The target is an ArsR family transcriptional regulator from Rhizobium.

Target sequence: MPDQATVDRFRVHDAAHYLRNMSHQTRLRIVCVLAGGERSVGELQDALDMPQAAVSQQLAKLRSGGIVTERRTGRQVYYRVIHSETIDLLQMLSGMFPAGDRGRS

Starting nanobody, numbered sequentially along the chain: QVQLVESGGALVQPGGSLRLSCAASGFTDGILIARWYRQAPGKEREWVAGMVDFIDFTSYEDSVKGRFTISRDDARNTVYLQMNSLKPEDTAVYYCNVAEGREYWGQGTQVTVSS

Structure prediction before any mutation:
Amino acid sequence: MPDQATVDRFRVHDAAHYLRNMSHQTRLRIVCVLAGGERSVGELQDALDMPQAAVSQQLAKLRSGGIVTERRTGRQVYYRVIHSETIDLLQMLSGMFPAGDRGRS
Amino acid sequence: QVQLVESGGALVQPGGSLRLSCAASGFTDGILIARWYRQAPGKEREWVAGMVDFIDFTSYEDSVKGRFTISRDDARNTVYLQMNSLKPEDTAVYYCNVAEGREYWGQGTQVTVSS
């Protein structure tokens, strides 16, 4: 047994579950697109060049993981990121893994 | 202190153009995710345009596609909304929105398109 145990001051298990639900290339891309504003499934299909079934499947996982939620306006369903802190996480990740040689110039 | 200051709102004739600016201060990093919203009298605030720099993605509400352009000037830490072919339906208070741990909003800038 360790000499001392840590004391959790946040819900570590829920945070781990949240991160697991973001740890997929397509789901991460969906969240990035939604960071710019609410989108329907059709708009996400267009933005990601993906079939409806694939997008809908990944949205269901993001919703069950507490990352996105839906809002109904008439016949349209729009998805949005629940926590603005998720947007900060995306920005942090973009700095850790920049495209191309930006950090080497 | 994070601050957003919008400017550029004016009274213009239909078919005219305006460029809205959103100057950000108090940010340690550049603006990578930004959004514009608008609120017409008696209506709810609605999303107009969004920018996500690190996936090179801009997006627009259907009624403004082809007429409005969101952009960023890294050197000035400023987000723009270029509005062309303005219509009376575009009359609204326009708000800049940036999220960093919480949402930050400017006070808005009035755009009036008079027929």

All structures and binding outcomes here are predictions, with no affinity measurements behind them.

Problem: What does D53N, in the binder's CDR2, do to the starting design?

Solution: It is predicted to be damaging, so the starting design remains the parent, the best design so far. D53 has no stable target contact, yet the variant cannot be placed reliably on the target. The contacts do not explain why.

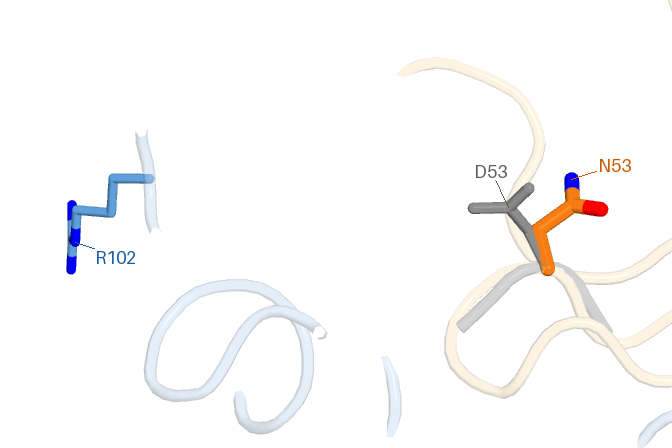
D53N is shown with target R102, with the old side chain gray, the new one orange and the target residue blue. Throughout, dashed lines are the polar contacts of just the one model drawn; a bond that most other predictions lack is treated as absent in the text.

Problem: How does G30S in CDR1 fare together with F54M in CDR2?

Solution: The pair is expected to help, and the variant becomes the parent. Position 30 grazes target Q91 either way. F54 rests against target C32, L90, Q91 and S94, whereas M54 keeps L90 and S94. Flexible methionine may fit this helical surface more comfortably, but neither mutation can be credited alone.

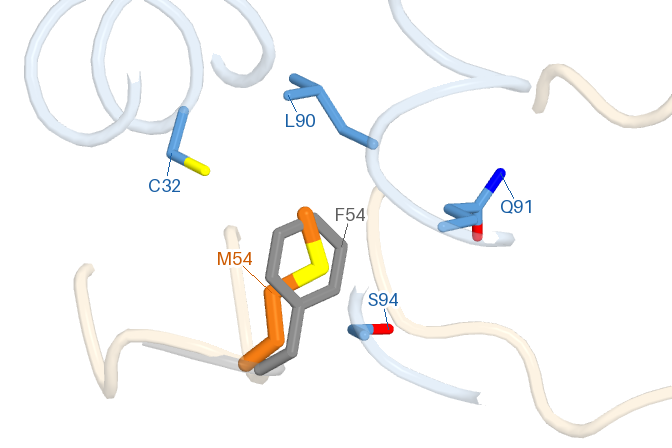
F54M is shown with target C32, L90, Q91 and S94.

Problem: What happens with G50T in CDR2?

Solution: It is predicted to be severely damaging. G50 just brushes target G36, and with threonine no dependable binding mode emerges. There is probably little room for a side chain here.

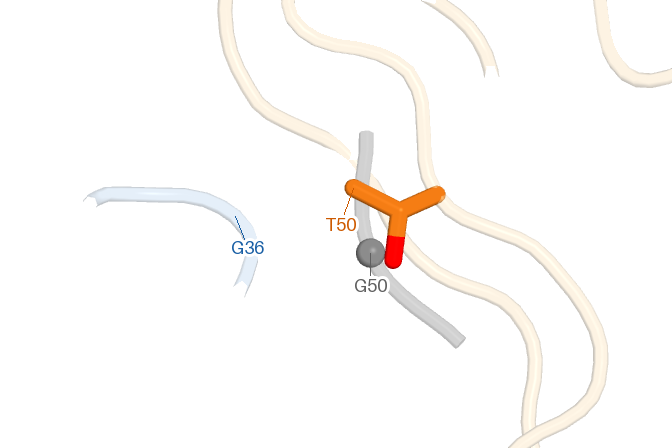
G50T appears beside target G36.

Problem: Does V52P, also in CDR2, help or hurt?

Solution: Expect it to hurt badly. V52 makes a nonpolar contact with target C32, while the variant's placement is uncertain. Proline restricts the backbone and removes an amide hydrogen, which may distort the loop.

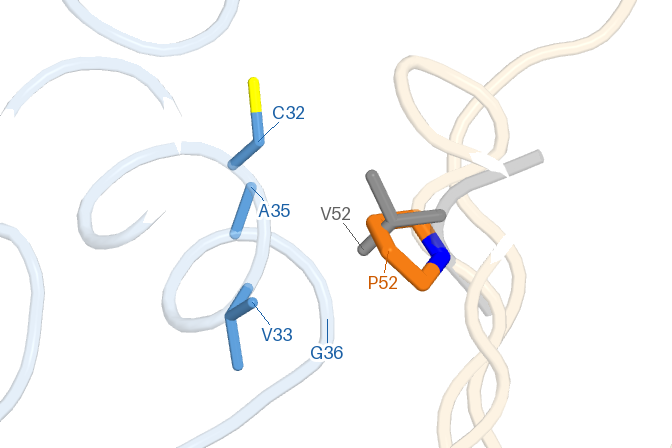
V52P is drawn with target C32, V33, A35 and G36.

Problem: What about I33L in CDR1 with G101A in CDR3?

Solution: Together they are predicted to be highly damaging. I33 nestles against target A35, I87 and Q91, and the backbone of G101 hydrogen-bonds to target D88. The variant has no convincing bound arrangement. Altered branching at 33 or reduced backbone freedom at 101 could be responsible.

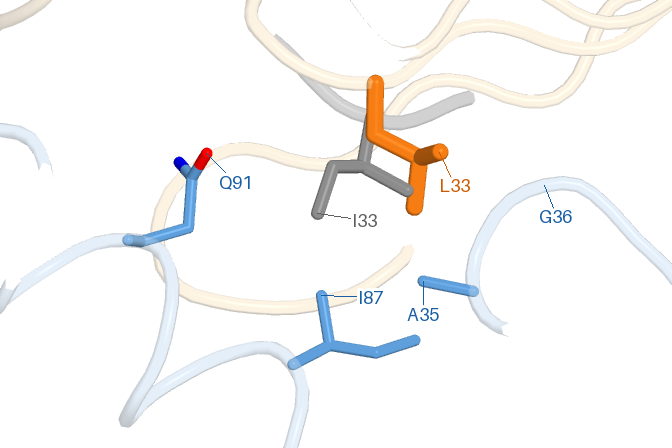
I33L is shown among target A35, G36, I87 and Q91.

Problem: How does the parent respond to L32S in CDR1 plus G101R?

Solution: The combination is expected to hurt. L32 only skims target Q91 and S94, whereas S32 hydrogen-bonds to Q91. R101 keeps the backbone bond to target D88 and also leans against it. Elsewhere, binder M54 gains contact with target C32, but binder W47 loses its packing against target G36. The new contacts may come at the cost of a shifted fit.

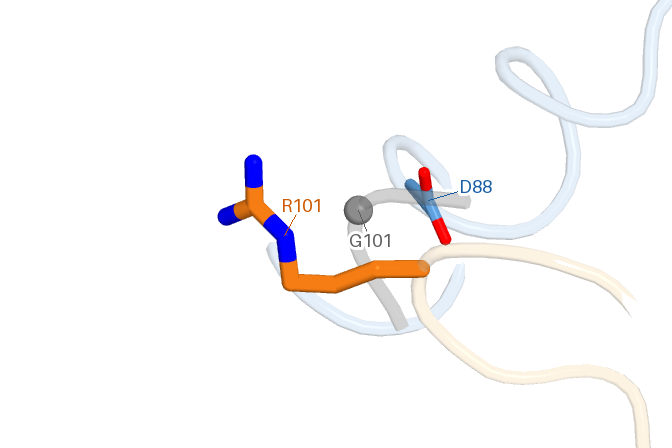
G101R appears with target D88.

Problem: What is the effect of A99N in CDR3?

Solution: It is predicted to be advantageous and is carried forward. Like alanine, N99 contacts target I87 and makes a backbone hydrogen bond to target Q91. It also hydrogen-bonds to the backbone of target S84, which plausibly outweighs the loss of a bond between binder S59 and target R39.

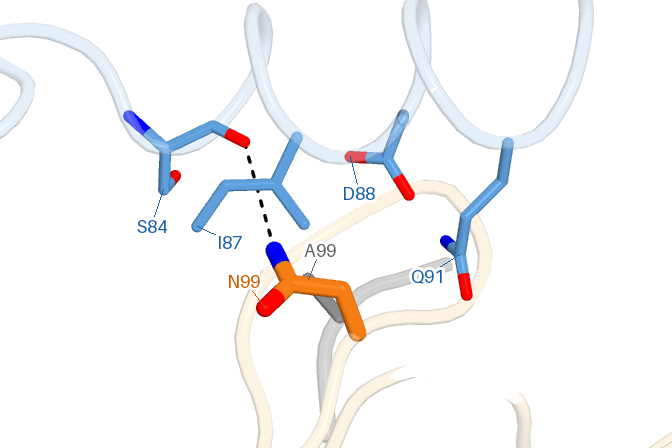
A99N is shown with target S84, I87, D88 and Q91.

Problem: On this new parent, what does F57I in CDR2 do?

Solution: It is expected to hurt. The F57 ring lies against target V33 and A47, which isoleucine hardly reaches. A new backbone hydrogen bond from binder R102 to target D88 apparently fails to compensate for the lost hydrophobic contact.

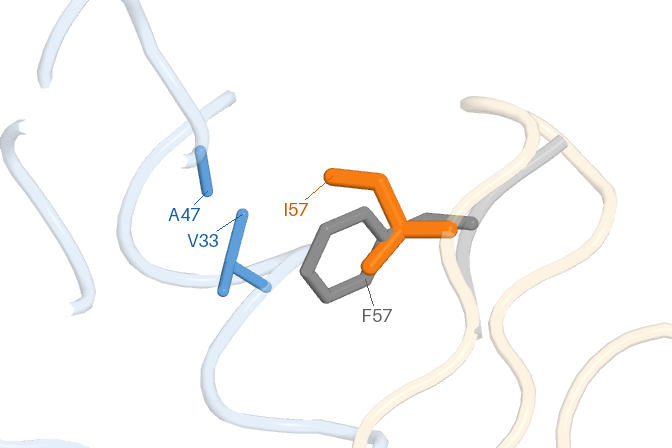
F57I is drawn beside target V33 and A47.

Problem: How does G50N fare?

Solution: This mutation is predicted to be very damaging. The light contact between G50 and target G36 gives way to an unreliable model of the complex. Together with the threonine result, this suggests that the site needs glycine's small size or flexibility.

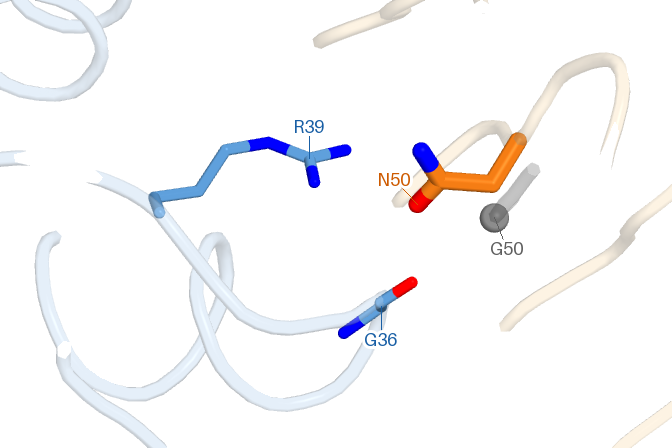
G50N is shown with target G36 and R39.

Problem: What follows from combining A34F in CDR1 with S59R in CDR2?

Solution: The pair is expected to hurt greatly. A34 has no lasting target contact, and S59 lightly touches target G36 and R39. The variant cannot be positioned with confidence. Phenylalanine might crowd the nanobody's core, or arginine might repel target R39.

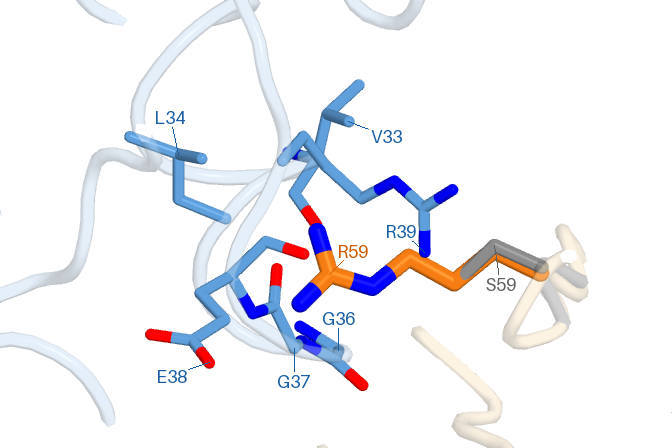
S59R, with the variant laid onto the parent's pose, is shown with target V33, L34, G36, G37, E38 and R39.

Problem: What about M54Y together with R102H in the binder's CDR3?

Solution: They are predicted to be strongly damaging. In the parent, M54 sits against target L90, Q91 and S94, while binder R102 grazes target D88. The variant finds no clear binding mode. Tyrosine may be too bulky or polar at 54, though its effect cannot be separated from that of R102H.

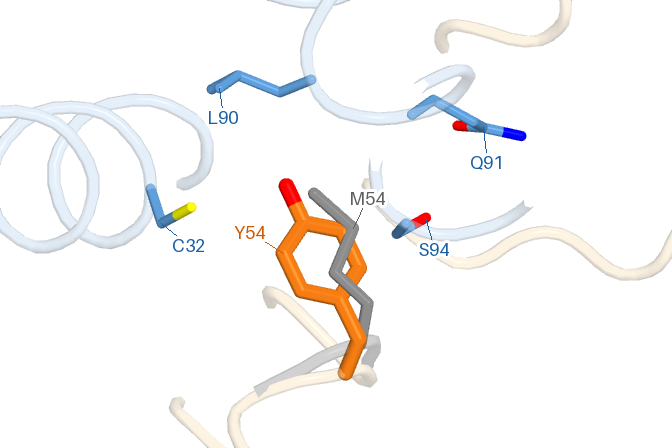
M54Y appears with target C32, L90, Q91 and S94.

Problem: What does I33G do?

Solution: It is expected to hurt severely. Glycine removes the side chain that spans target A35, I87 and Q91, and the bound arrangement becomes uncertain. I33 therefore seems to be a hydrophobic anchor.

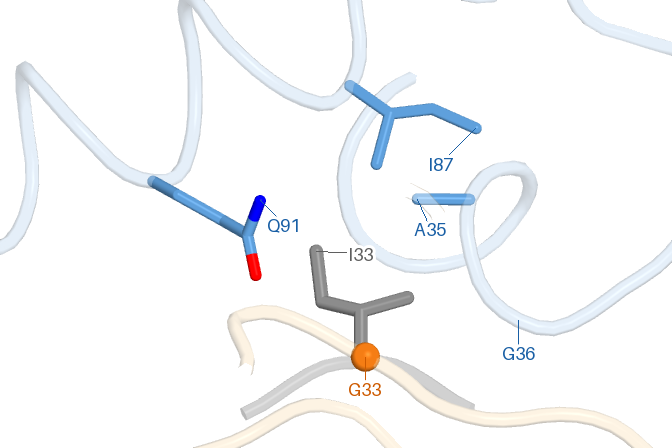
I33G, with the variant laid onto the parent's pose, is shown with target A35, G36, I87 and Q91.

Problem: Does F57Y help or hurt?

Solution: It is expected to help, and this variant becomes the parent. Tyrosine preserves the ring's contacts with target V33 and A47. Elsewhere, binder V52, S59 and N99 gain packing against target A35, R39 and D88, respectively. The added hydroxyl shows no hydrogen bond to the target, so the benefit may come from closer seating overall.

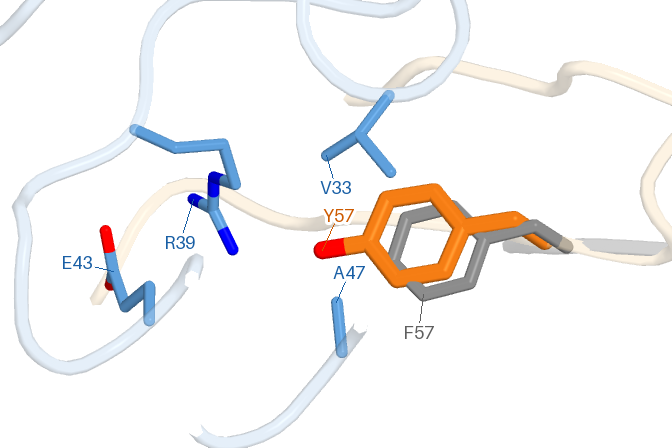
F57Y is shown with target V33, R39, E43 and A47.

Problem: How does Y57L fare alongside E100D in CDR3?

Solution: The combination is predicted to be highly damaging. Y57 covers target V33 and A47, whereas E100 scarcely meets target D88, and the variant has no trustworthy placement. Loss of the ring would fit the F57I result, but E100D may contribute.

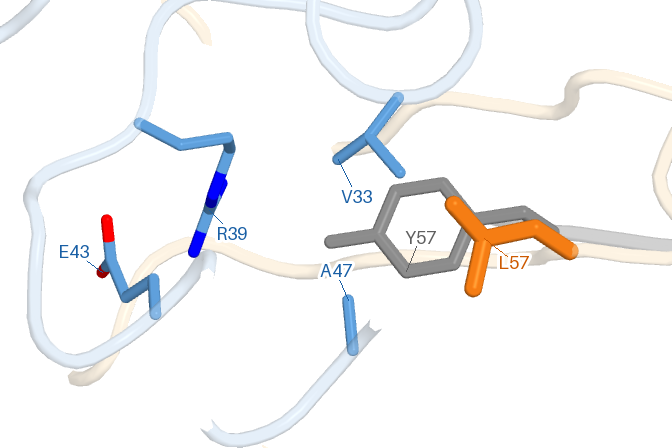
Y57L is drawn with target V33, R39, E43 and A47.

Problem: What happens with N99S?

Solution: It is predicted to be damaging. Serine retains the contact with target I87 and the backbone bond to target Q91, but loses the hydrogen bonds to target S84 and D88 and the packing against D88. It is probably too short to replace asparagine's amide.

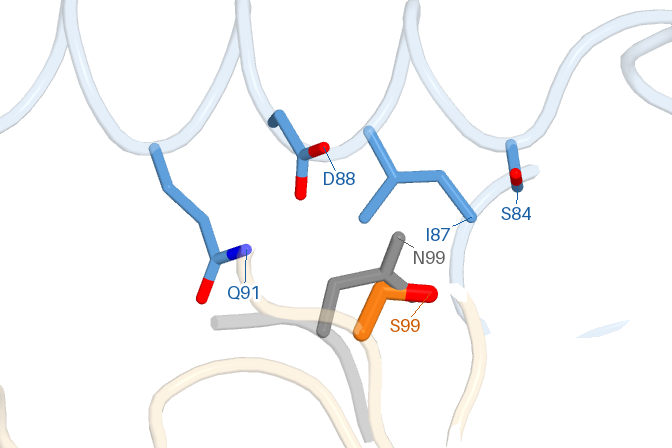
N99S appears with target S84, I87, D88 and Q91.

Problem: What is the effect of L32I?

Solution: It is predicted to be tolerated, with no clear change, so the parent stays. I32 settles against target Q91, which leucine only brushes, and binder M54 gains contact with target C32. Extra contact does not necessarily improve predicted binding.

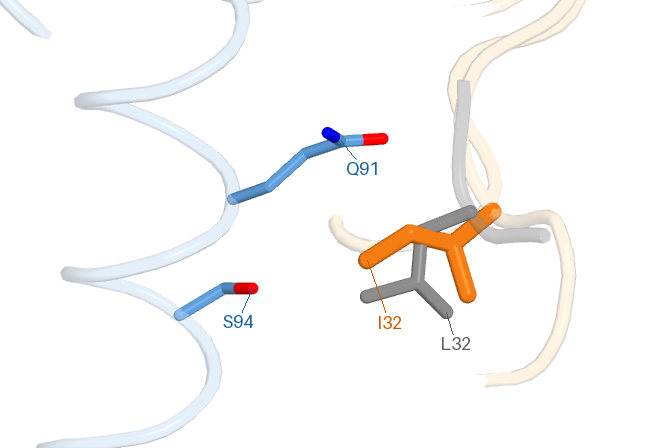
L32I is shown beside target Q91 and S94.

Problem: How does the parent respond to S59E?

Solution: This mutation is expected to hurt badly. S59 rests against target R39, and although glutamate could in principle pair with arginine, the variant yields no reliable complex. The longer side chain may not fit, or its charge may be unwelcome near target E43 and binder D62.

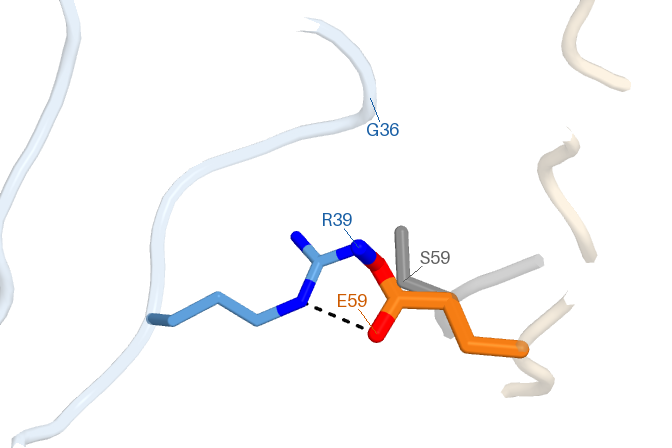
S59E is drawn with target G36 and R39.

Problem: What does D29S in CDR1 do?

Solution: It is predicted to be tolerated, leaving binding about the same, and is not carried forward. Neither residue makes a persistent target contact, which probably explains the indifference.

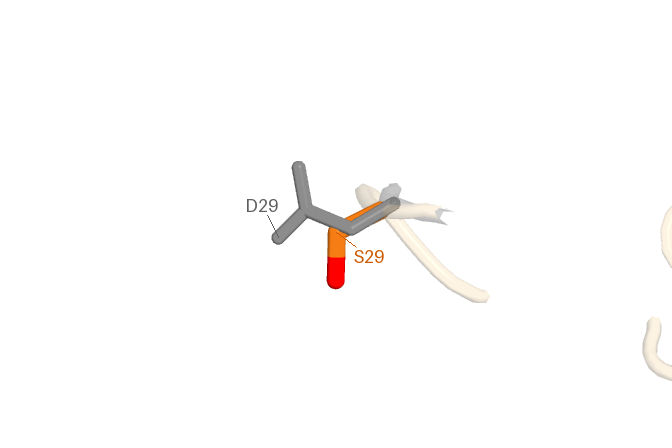
D29S is shown with no target residue close enough to be drawn.

The best design carries G30S, F54M, F57Y and A99N. It is predicted to bind far better than the starting nanobody, with a confidently modelled interface.

Final sequence: QVQLVESGGALVQPGGSLRLSCAASGFTDSILIARWYRQAPGKEREWVAGMVDMIDYTSYEDSVKGRFTISRDDARNTVYLQMNSLKPEDTAVYYCNVNEGREYWGQGTQVTVSS

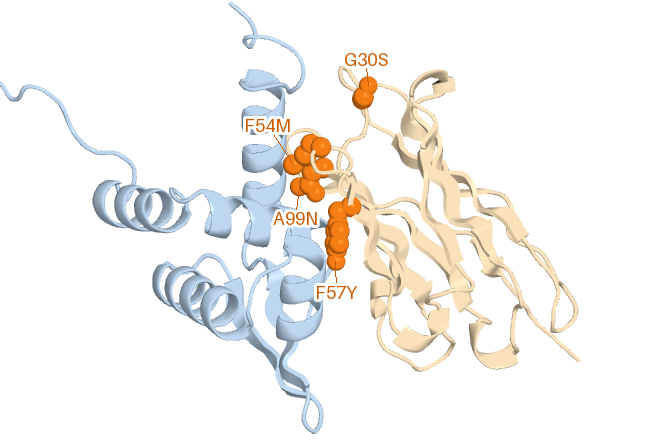
The whole final complex is shown with the target pale blue, the binder pale orange and the side chains that differ from the start as orange spheres.

Against this target, the predictions favor closely fitted hydrophobic side chains supported by hydrogen bonds. Binder position 33 suits isoleucine, against target A35, I87 and Q91. Binder V52 and I55 together cover target C32, V33 and A35. Position 57 prefers an aromatic ring, best of all tyrosine, over target V33 and A47. Methionine at 54 appears to suit target L90 and S94, although its benefit is never separated from G30S.

Among the polar contacts, the models favor asparagine at binder position 99, bonding to target S84, D88 and Q91, with the backbone of binder G101 also holding D88. Binder R35 and W47 hydrogen-bond to the target backbone at A35 and G36, respectively, though no variant tests them.

The predictions argue against enlarging binder G50, placing proline at 52, stripping the side chain from 33, removing the ring at 57 or shortening N99. They also favor keeping D53 despite its lack of stable target contact, and a small serine at 59 over a long, charged side chain.